Tuning a minibinder against a bacterial N-acetyltransferase domain

The target is a bacterial N-acetyltransferase domain-containing protein.

Target sequence: MIRLAQAQDMDSVVEIWLLASLQSHDFVDASSWWQVQEDLRIRYLDRASIWVCEEQEEIQGFIALVDDYLAALFVRPDRQGCGVGHALLSQAKRLLPVLRAMVYLENDEALRFYRRHGFVIEGEETDPLTGHPLLRIRFVEQPAMLAAAP

Starting binder: SEEYLNEILRVAARILRAAKGEDREVRKAVYDAVVDISRSQSQEAVEYLYNYLKRKGLDKFAALLDVLRRR

In silico complex, binder last:
């Protein structure tokens, strides 16, 4: 189910990236968003380790990692709410003890997802490309015994 | 053209969001059709999705395609 992306997967990865990101970023004009995302995906596709969730011979979602940075995590619009995002993020947590990401303050669904999965907010900045506030978030794997400290 | 692609992107975002509350069969059909519309930029794909949504009684979602159907 979860595996490294292969060359034949990349059309599906690009489609999911663009369409799911359009769906989740309704606060940004769609044509502007497309242009920004096309530029970013070209940059990240050359540098990222990309993992896909495959079911029934179809790519359901993907996660893109650059070192400890979670550059993208997107699930097909029709497969959201089915545990695909959890499976992809769990794979990233197995690979990396620290994960960092940026999420728009206005993207409520993504923020709730990351908080549910143990990410904490470290700061906020304005995205110079869109003008919208971005939250810097981070996950650090912790032993369960340390979580009990006052 | 670029103008038509921009209209496709705006409609794609709206219809994908509108379909979030529907059952999986409808959401998959919408996603597949939006992919087809985006790849081909074809009126045939637009008309297929429109007729599918009308047949399912989802008229308010079908109406979101109207701007693409005038072409």
């Amino acid at each position: 189910m979860i595996r490294l992306a292969q060359a034949q997967d990349m059309d599906s990865v690009v489609e999911i990236w663009l369409l799911a990101s359009l769906q989740s970023h309704d606060f940004v004009d769609a044509s502007s968003w497309w242009q920004v995302q096309e530029d970013l995906r070209i940059r990240y596709l050359d540098r990222a380790s990309i993992w896909v969730c495959e079911e029934q011979e179809e790519i359901q979602g993907f996660i893109a990692l650059v070192d400890d940075y979670l550059a993208a995590l997107f699930v097909r619009p029709d497969r959201q709410g089915c545990g695909v995002g959890h499976a992809l993020l769990s794979q990233a947590k197995r690979l990396l003890p620290v994960l960092r990401a940026m999420v728009y303050l206005e993207n409520d669904e993504a923020l709730r997802f990351y908080r549910r999965h143990g990410f904490v907010i470290e700061g906020e900045e304005t995205d110079p490309l869109t003008g919208h506030p971005l939250l810097r978030i981070r996950f650090v794997e912790q032993p369960a015994m340390l979580a009990a400290a006052p | 053209s670029e103008e038509y692609l921009n209209e496709i992107l705006r409609v794609a975002a709206r219809i994908l969001r509108a379909a979030k509350g529907e059952d999986r069969e409808v959401r998959k059909a919408v996603y597949d059709a939006v992919v087809d519309i985006s790849r081909s930029q074809s009126q045939e794909a637009v008309e297929y999705l429109y007729n599918y949504l009308k047949r399912k009684g989802l008229d308010k979602f079908a109406a979101l395609l109207d701007v693409l159907r005038r072409r």

All structures and binding effects here, however plausible, are computed predictions rather than measurements.

Round 1. When Ala12→Gly, Asp32→Asn and Arg39→Leu enter the starting binder, predicted binding holds roughly steady. The binder sits differently, giving up salt bridges from its Asp32 and Arg39 to target Arg76 and Glu15, while Leu39 settles against target Leu22. The new arrangement may offset those losses, but the start remains the working design.

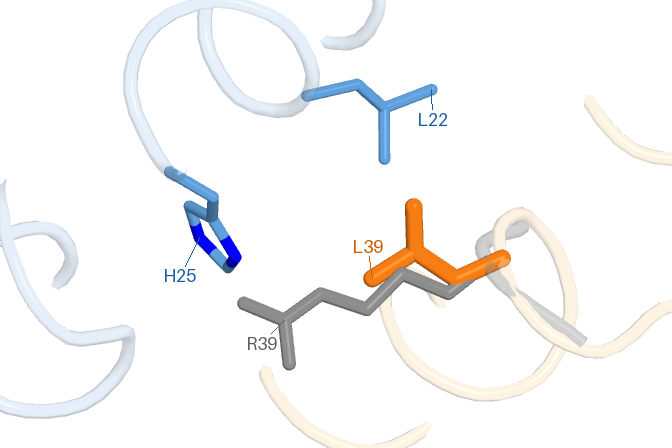
Arg39→Leu near target Leu22 and His25, with the old binder overlaid on the new pose (old side chain gray, new orange, target residues blue). Dashes in these pictures mark polar contacts in a single prediction; only those that persist from model to model count as bonds in the text.

Round 2. Next come Arg24→Met, Arg27→Tyr and Arg39→Lys, all in the binder's second helix: predicted binding worsens sharply. Arg27 normally lies against target Asp78 and hydrogen-bonds to its backbone, while Arg39 pairs with target Glu15. The variant cannot be placed reliably, so any of the edits could be responsible.

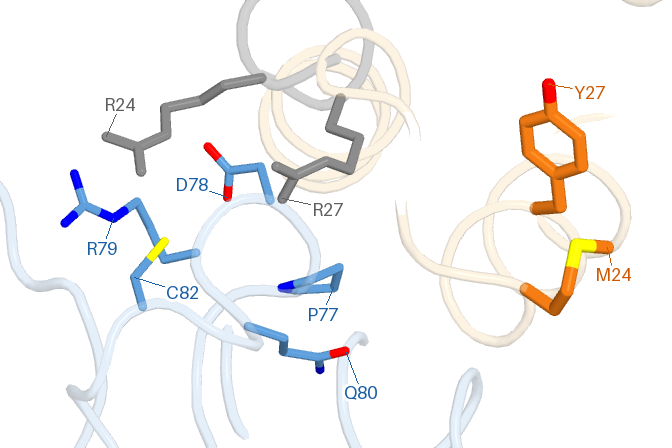
Arg27→Tyr and Arg24→Met, overlaid on the earlier pose near target Pro77, Asp78, Arg79 and Gln80.

Round 3. With Arg27→Pro alone, predicted binding goes far down, and no clear binding position emerges. Proline cannot donate arginine's hydrogen bond to the backbone of target Asp78, and it also tends to disrupt helices. Either effect could account for the drop.

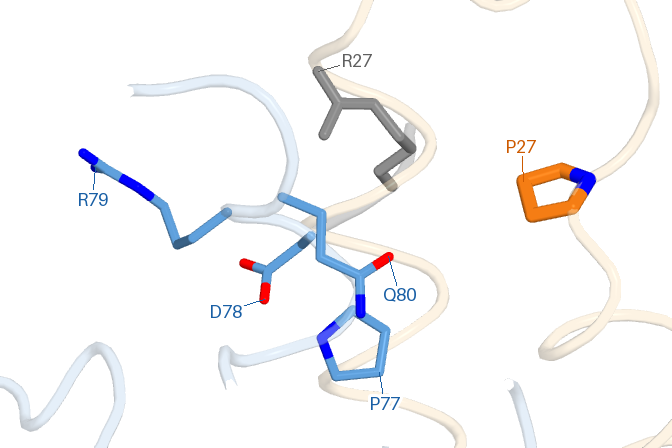
Arg27→Pro, overlaid on the earlier pose beside target Pro77 through Gln80.

Round 4. The Tyr31→Phe variant loses predicted affinity. In the working design, this second-helix ring rests against target Leu19, Arg76, Pro77 and Asp78. Removing just its hydroxyl leaves the binder's placement uncertain. A polar tip may suit this partly charged patch, though no specific hydrogen bond explains the preference.

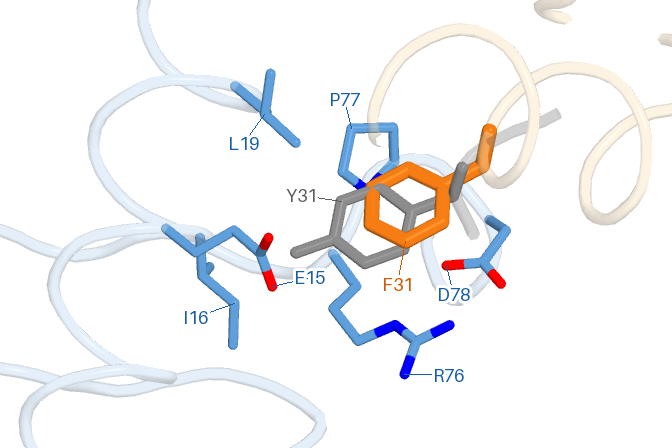
Tyr31→Phe among target Leu19, Arg76, Pro77 and Asp78.

Round 5. Following Leu9→Met, Val34→Lys and Val35→Ala, the modelled complex is much less stable and has no dependable geometry. The original side chains cover a largely nonpolar surface that includes target Leu19, Leu22 and Trp34. Putting a charge against target Leu19 and shrinking the neighbouring binder valine could both hurt, but the effects cannot be separated.

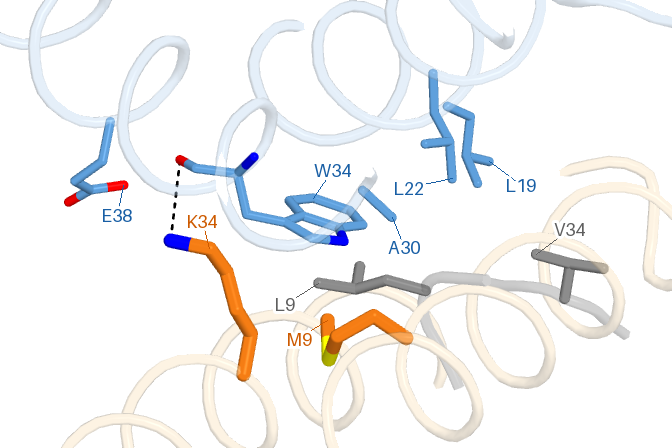
Leu9→Met and Val34→Lys near target Leu19, Leu22 and Trp34.

Round 6. The Leu9→Arg variant is expected to bind much more strongly than the working design. This first-helix position keeps its contact with target Trp34 and lets go of Leu22. Nearby, binder Asn6 gains a hydrogen bond to target Ser31, and binder Arg10 meets target Ala30. Arginine's flat, charged end often sits well against tryptophan, which may help seat the helix. The edit carries forward.

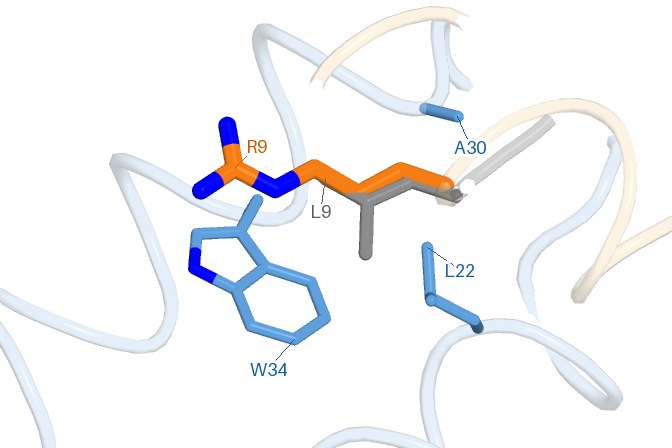
Leu9→Arg beside target Leu22, Ala30 and Trp34.

Round 7. When Arg39→Val is introduced into the working design, predicted binding declines. The salt bridge to target Glu15 disappears, and the short, uncharged valine finds no lasting partner. Binder Asn6 also loses its hydrogen bond to target Ser31. Reach and positive charge seem useful at position 39 in this pose.

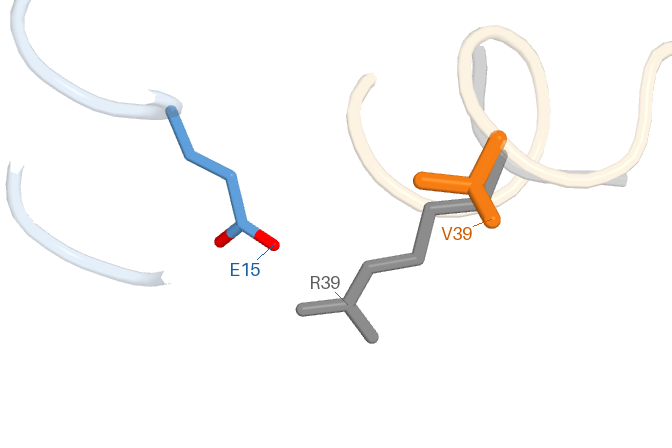
Arg39→Val with target Glu15.

Round 8. The edit here is Asn6→Lys, in the first helix: predicted binding worsens greatly. The hydrogen bond to target Ser31 gives way to a salt bridge with target Glu58, and the binder docks differently. The new charge pair apparently cannot make up for leaving the earlier arrangement.

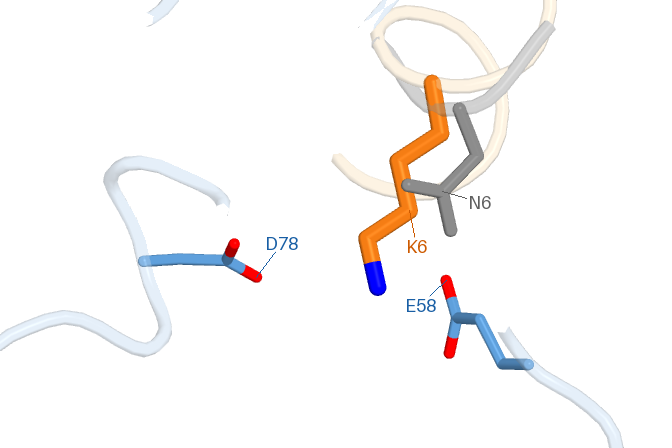
Asn6→Lys near target Glu58 and Asp78, with the old binder overlaid on the new pose.

Round 9. With Arg9→Glu, computed binding falls steeply. Arginine lies against target Trp34, whereas the glutamate variant has no convincing fit. A negative charge is probably a poor partner for that ring's electron-rich face, which can accommodate either leucine or arginine.

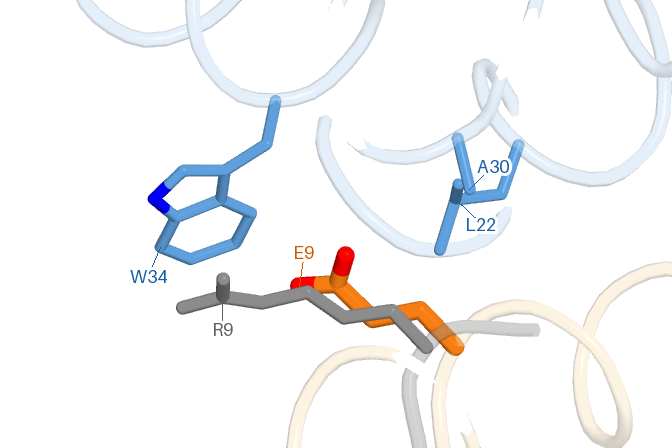
Arg9→Glu beside target Leu22, Ala30 and Trp34.

Round 10. The variant combining Arg9→Leu, Ser38→Lys and Leu64→Tyr gains predicted affinity. Where Ser38 only grazes target Leu19, Lys38 reaches from the second helix to form a salt bridge with target Glu15 and lie along Leu18. The restored Leu9 touches target Leu18, Leu19 and Trp34, although binder Asn6 loses its hydrogen bond to target Ser31. Position 64, in the fourth helix, stays off the interface. Lysine's mix of hydrocarbon and charge makes it a plausible contributor, but it is never tested alone. All three edits carry forward.

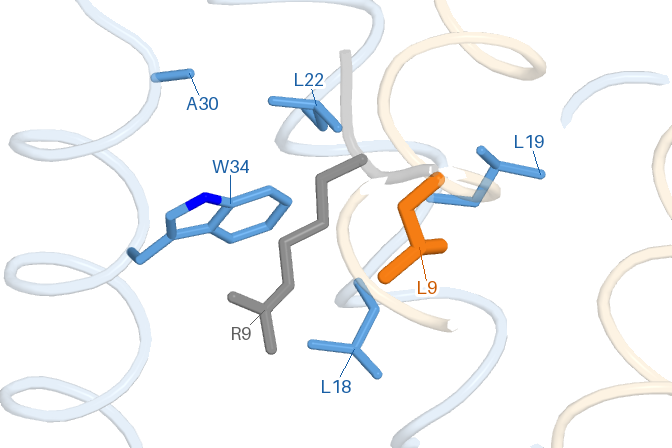
Arg9→Leu among target Leu18, Leu19, Leu22 and Trp34.

Round 11. Following Ala13→Ile, Arg24→Val and Tyr31→Leu, the complex is predicted to be far less stable, and its arrangement is unclear. Binder Ala13 fits against target Leu22 and Gln23, where isoleucine may be too bulky. Leucine may also fail to replace Tyr31's ring against target Ile16, Arg76 and Pro77. Any relief from removing Arg24's charge near target Arg79 is not enough.

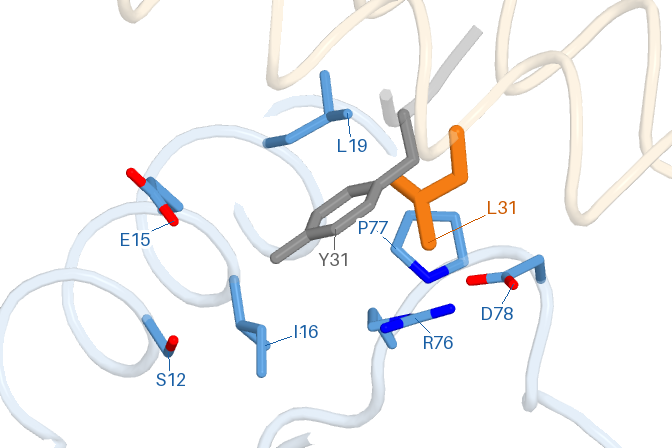
Tyr31→Leu, overlaid on the earlier pose near target Ile16, Arg76 and Pro77.

Round 12. The variant with Asn6→Phe, Ala12→Phe and Tyr31→Phe is expected to bind far more weakly than the working design. Large rings replace smaller side chains beside target Trp34 and Leu19, and no trustworthy pose results. Crowding may compound the loss of Tyr31's hydroxyl, already unfavorable in round 4.

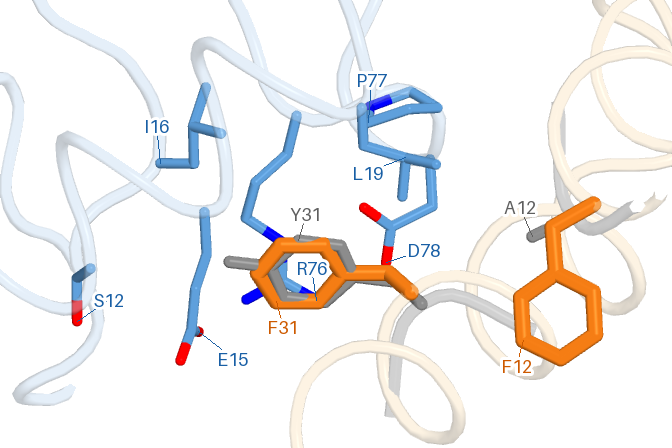
Tyr31→Phe and Ala12→Phe with target Ile16, Leu19, Arg76 and Pro77.

Round 13. When Ala13→Phe, Ala19→Val and Tyr31→Phe are introduced, predicted binding declines sharply and the binder's position becomes uncertain. Binder Ala19 has no persistent target contact to lose. Suspicion therefore falls on forcing a ring into Ala13's spot against target Leu22 and Gln23, and again on the missing hydroxyl.

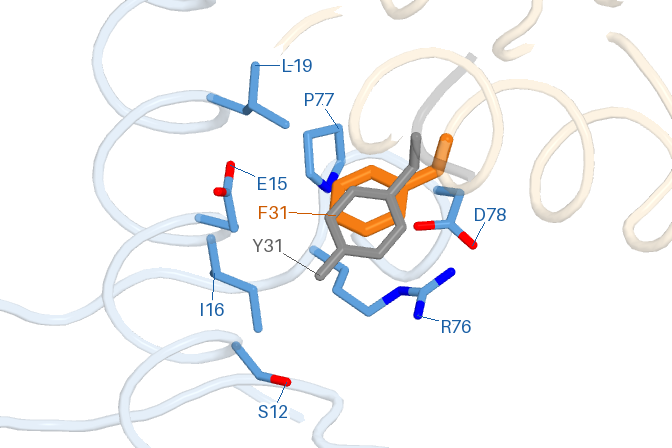
Tyr31→Phe near target Ile16, Leu19, Arg76 and Pro77.

Round 14. This round brings Arg27→Asn, Lys38→Arg and Arg39→Tyr: predicted binding is much worse. Asn27 keeps a hydrogen bond to the backbone of target Pro77, and Arg38 keeps the salt bridge to target Glu15. However, Arg38 lacks lysine's packing against target Leu18, Tyr39 gives up arginine's links to target Ser12 and Glu15, and binder Tyr31 slips off target Pro77. These losses seem to outweigh new hydrogen bonds from binder Asn6 and Arg24.

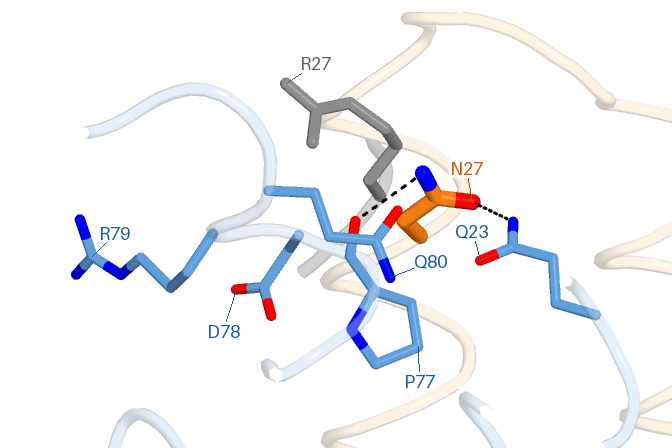
Arg27→Asn beside target Pro77, Asp78, Arg79 and Gln80.

Round 15. With Asn6→Lys, now in the updated working design, predicted binding goes down. Position 6 moves from target Trp34 to Ser31 without finding a charged partner, and binder Arg17 loses its contact with target Gln23. Together with round 8, this suggests that compact, neutral asparagine fits here better than lysine.

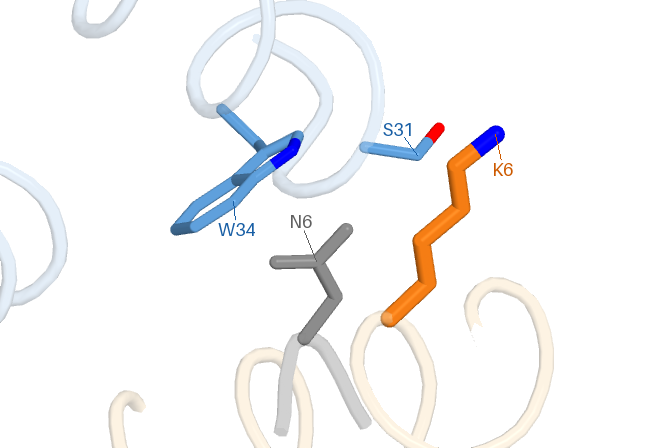
Asn6→Lys with target Ser31 and Trp34.

Round 16. The Leu49→Arg variant gains computed affinity. Neither side chain makes sustained contact with the target from this third-helix position. Elsewhere, binder Tyr31 picks up a contact with target Asp78 as binder Lys28 loses one. The effect is presumably indirect, and the contacts do not explain it. The edit carries forward.

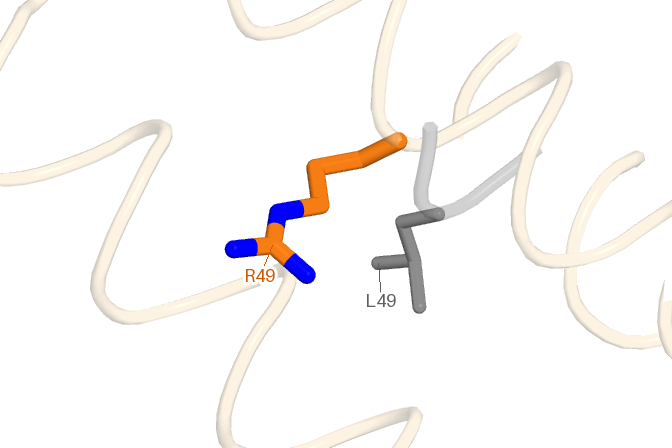
Leu49→Arg, with no target residue close enough to draw.

Round 17. Following Leu16→Glu, Lys20→Leu and Lys38→Arg, the modelled complex is much less stable, with no reliable docking. Binder Leu16 normally nestles against target Leu19, Gln23 and Pro77, probably an awkward setting for a charge. Leucine at loop position 20 cannot keep lysine's salt bridge to target Glu109, and Arg38 may disturb packing against target Leu18. Each edit's share is unknown.

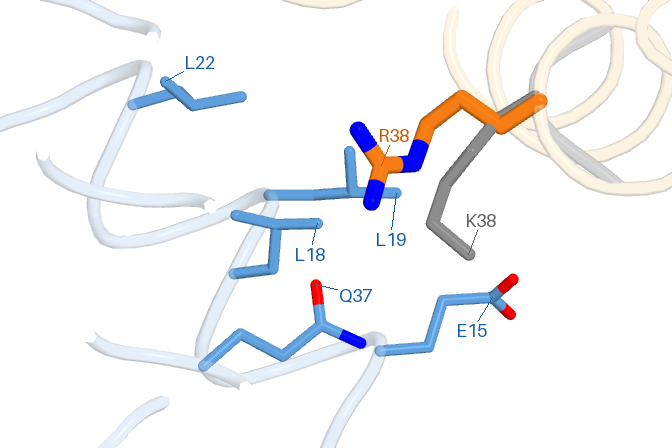
Lys38→Arg, overlaid on the earlier pose near target Glu15, Leu18 and Leu19.

The best design overall is the one from round 16, predicted to bind far better than the start. It carries Ser38→Lys, Leu49→Arg and Leu64→Tyr, with position 9 back at leucine.

Final binder: SEEYLNEILRVAARILRAAKGEDREVRKAVYDAVVDIKRSQSQEAVEYRYNYLKRKGLDKFAAYLDVLRRR

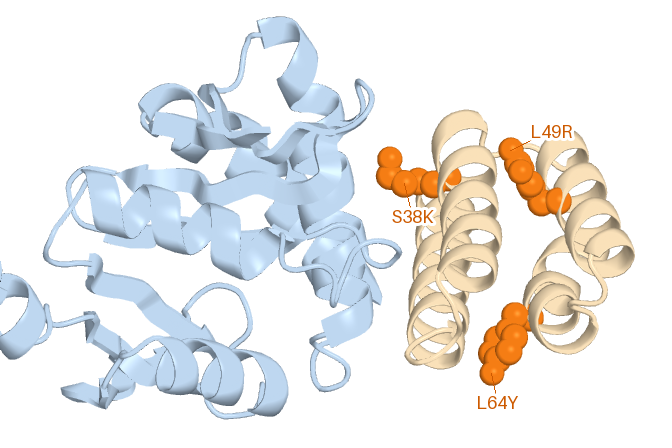
The final complex, with the target pale blue, the binder pale orange and side chains that differ from the start as orange spheres.

The predictions favor a binder whose first two helices cover the target's nonpolar patch. Binder Leu9, Ala13, Leu16 and Val34 together meet target Leu19, Leu22 and Trp34, while binder Tyr31 spans target Leu19 and the Arg76 to Asp78 loop. Position 31 prefers tyrosine to phenylalanine. Position 9 also takes arginine, which beats leucine in their only isolated comparison.

Around that patch, the favored design uses long, positive side chains: Lys38 and Arg39 for target Glu15, Lys20 for target Glu109, and Arg27 for the target backbone around Asp78. Asparagine suits position 6, beside target Ser31.

Single edits argue against lysine at binder position 6, glutamate at 9, proline at 27, phenylalanine at 31 and valine at 39. More tentatively, since the evidence comes from combined edits, the predictions favor keeping positions 12 and 13 small and keeping charge out of positions 16 and 34.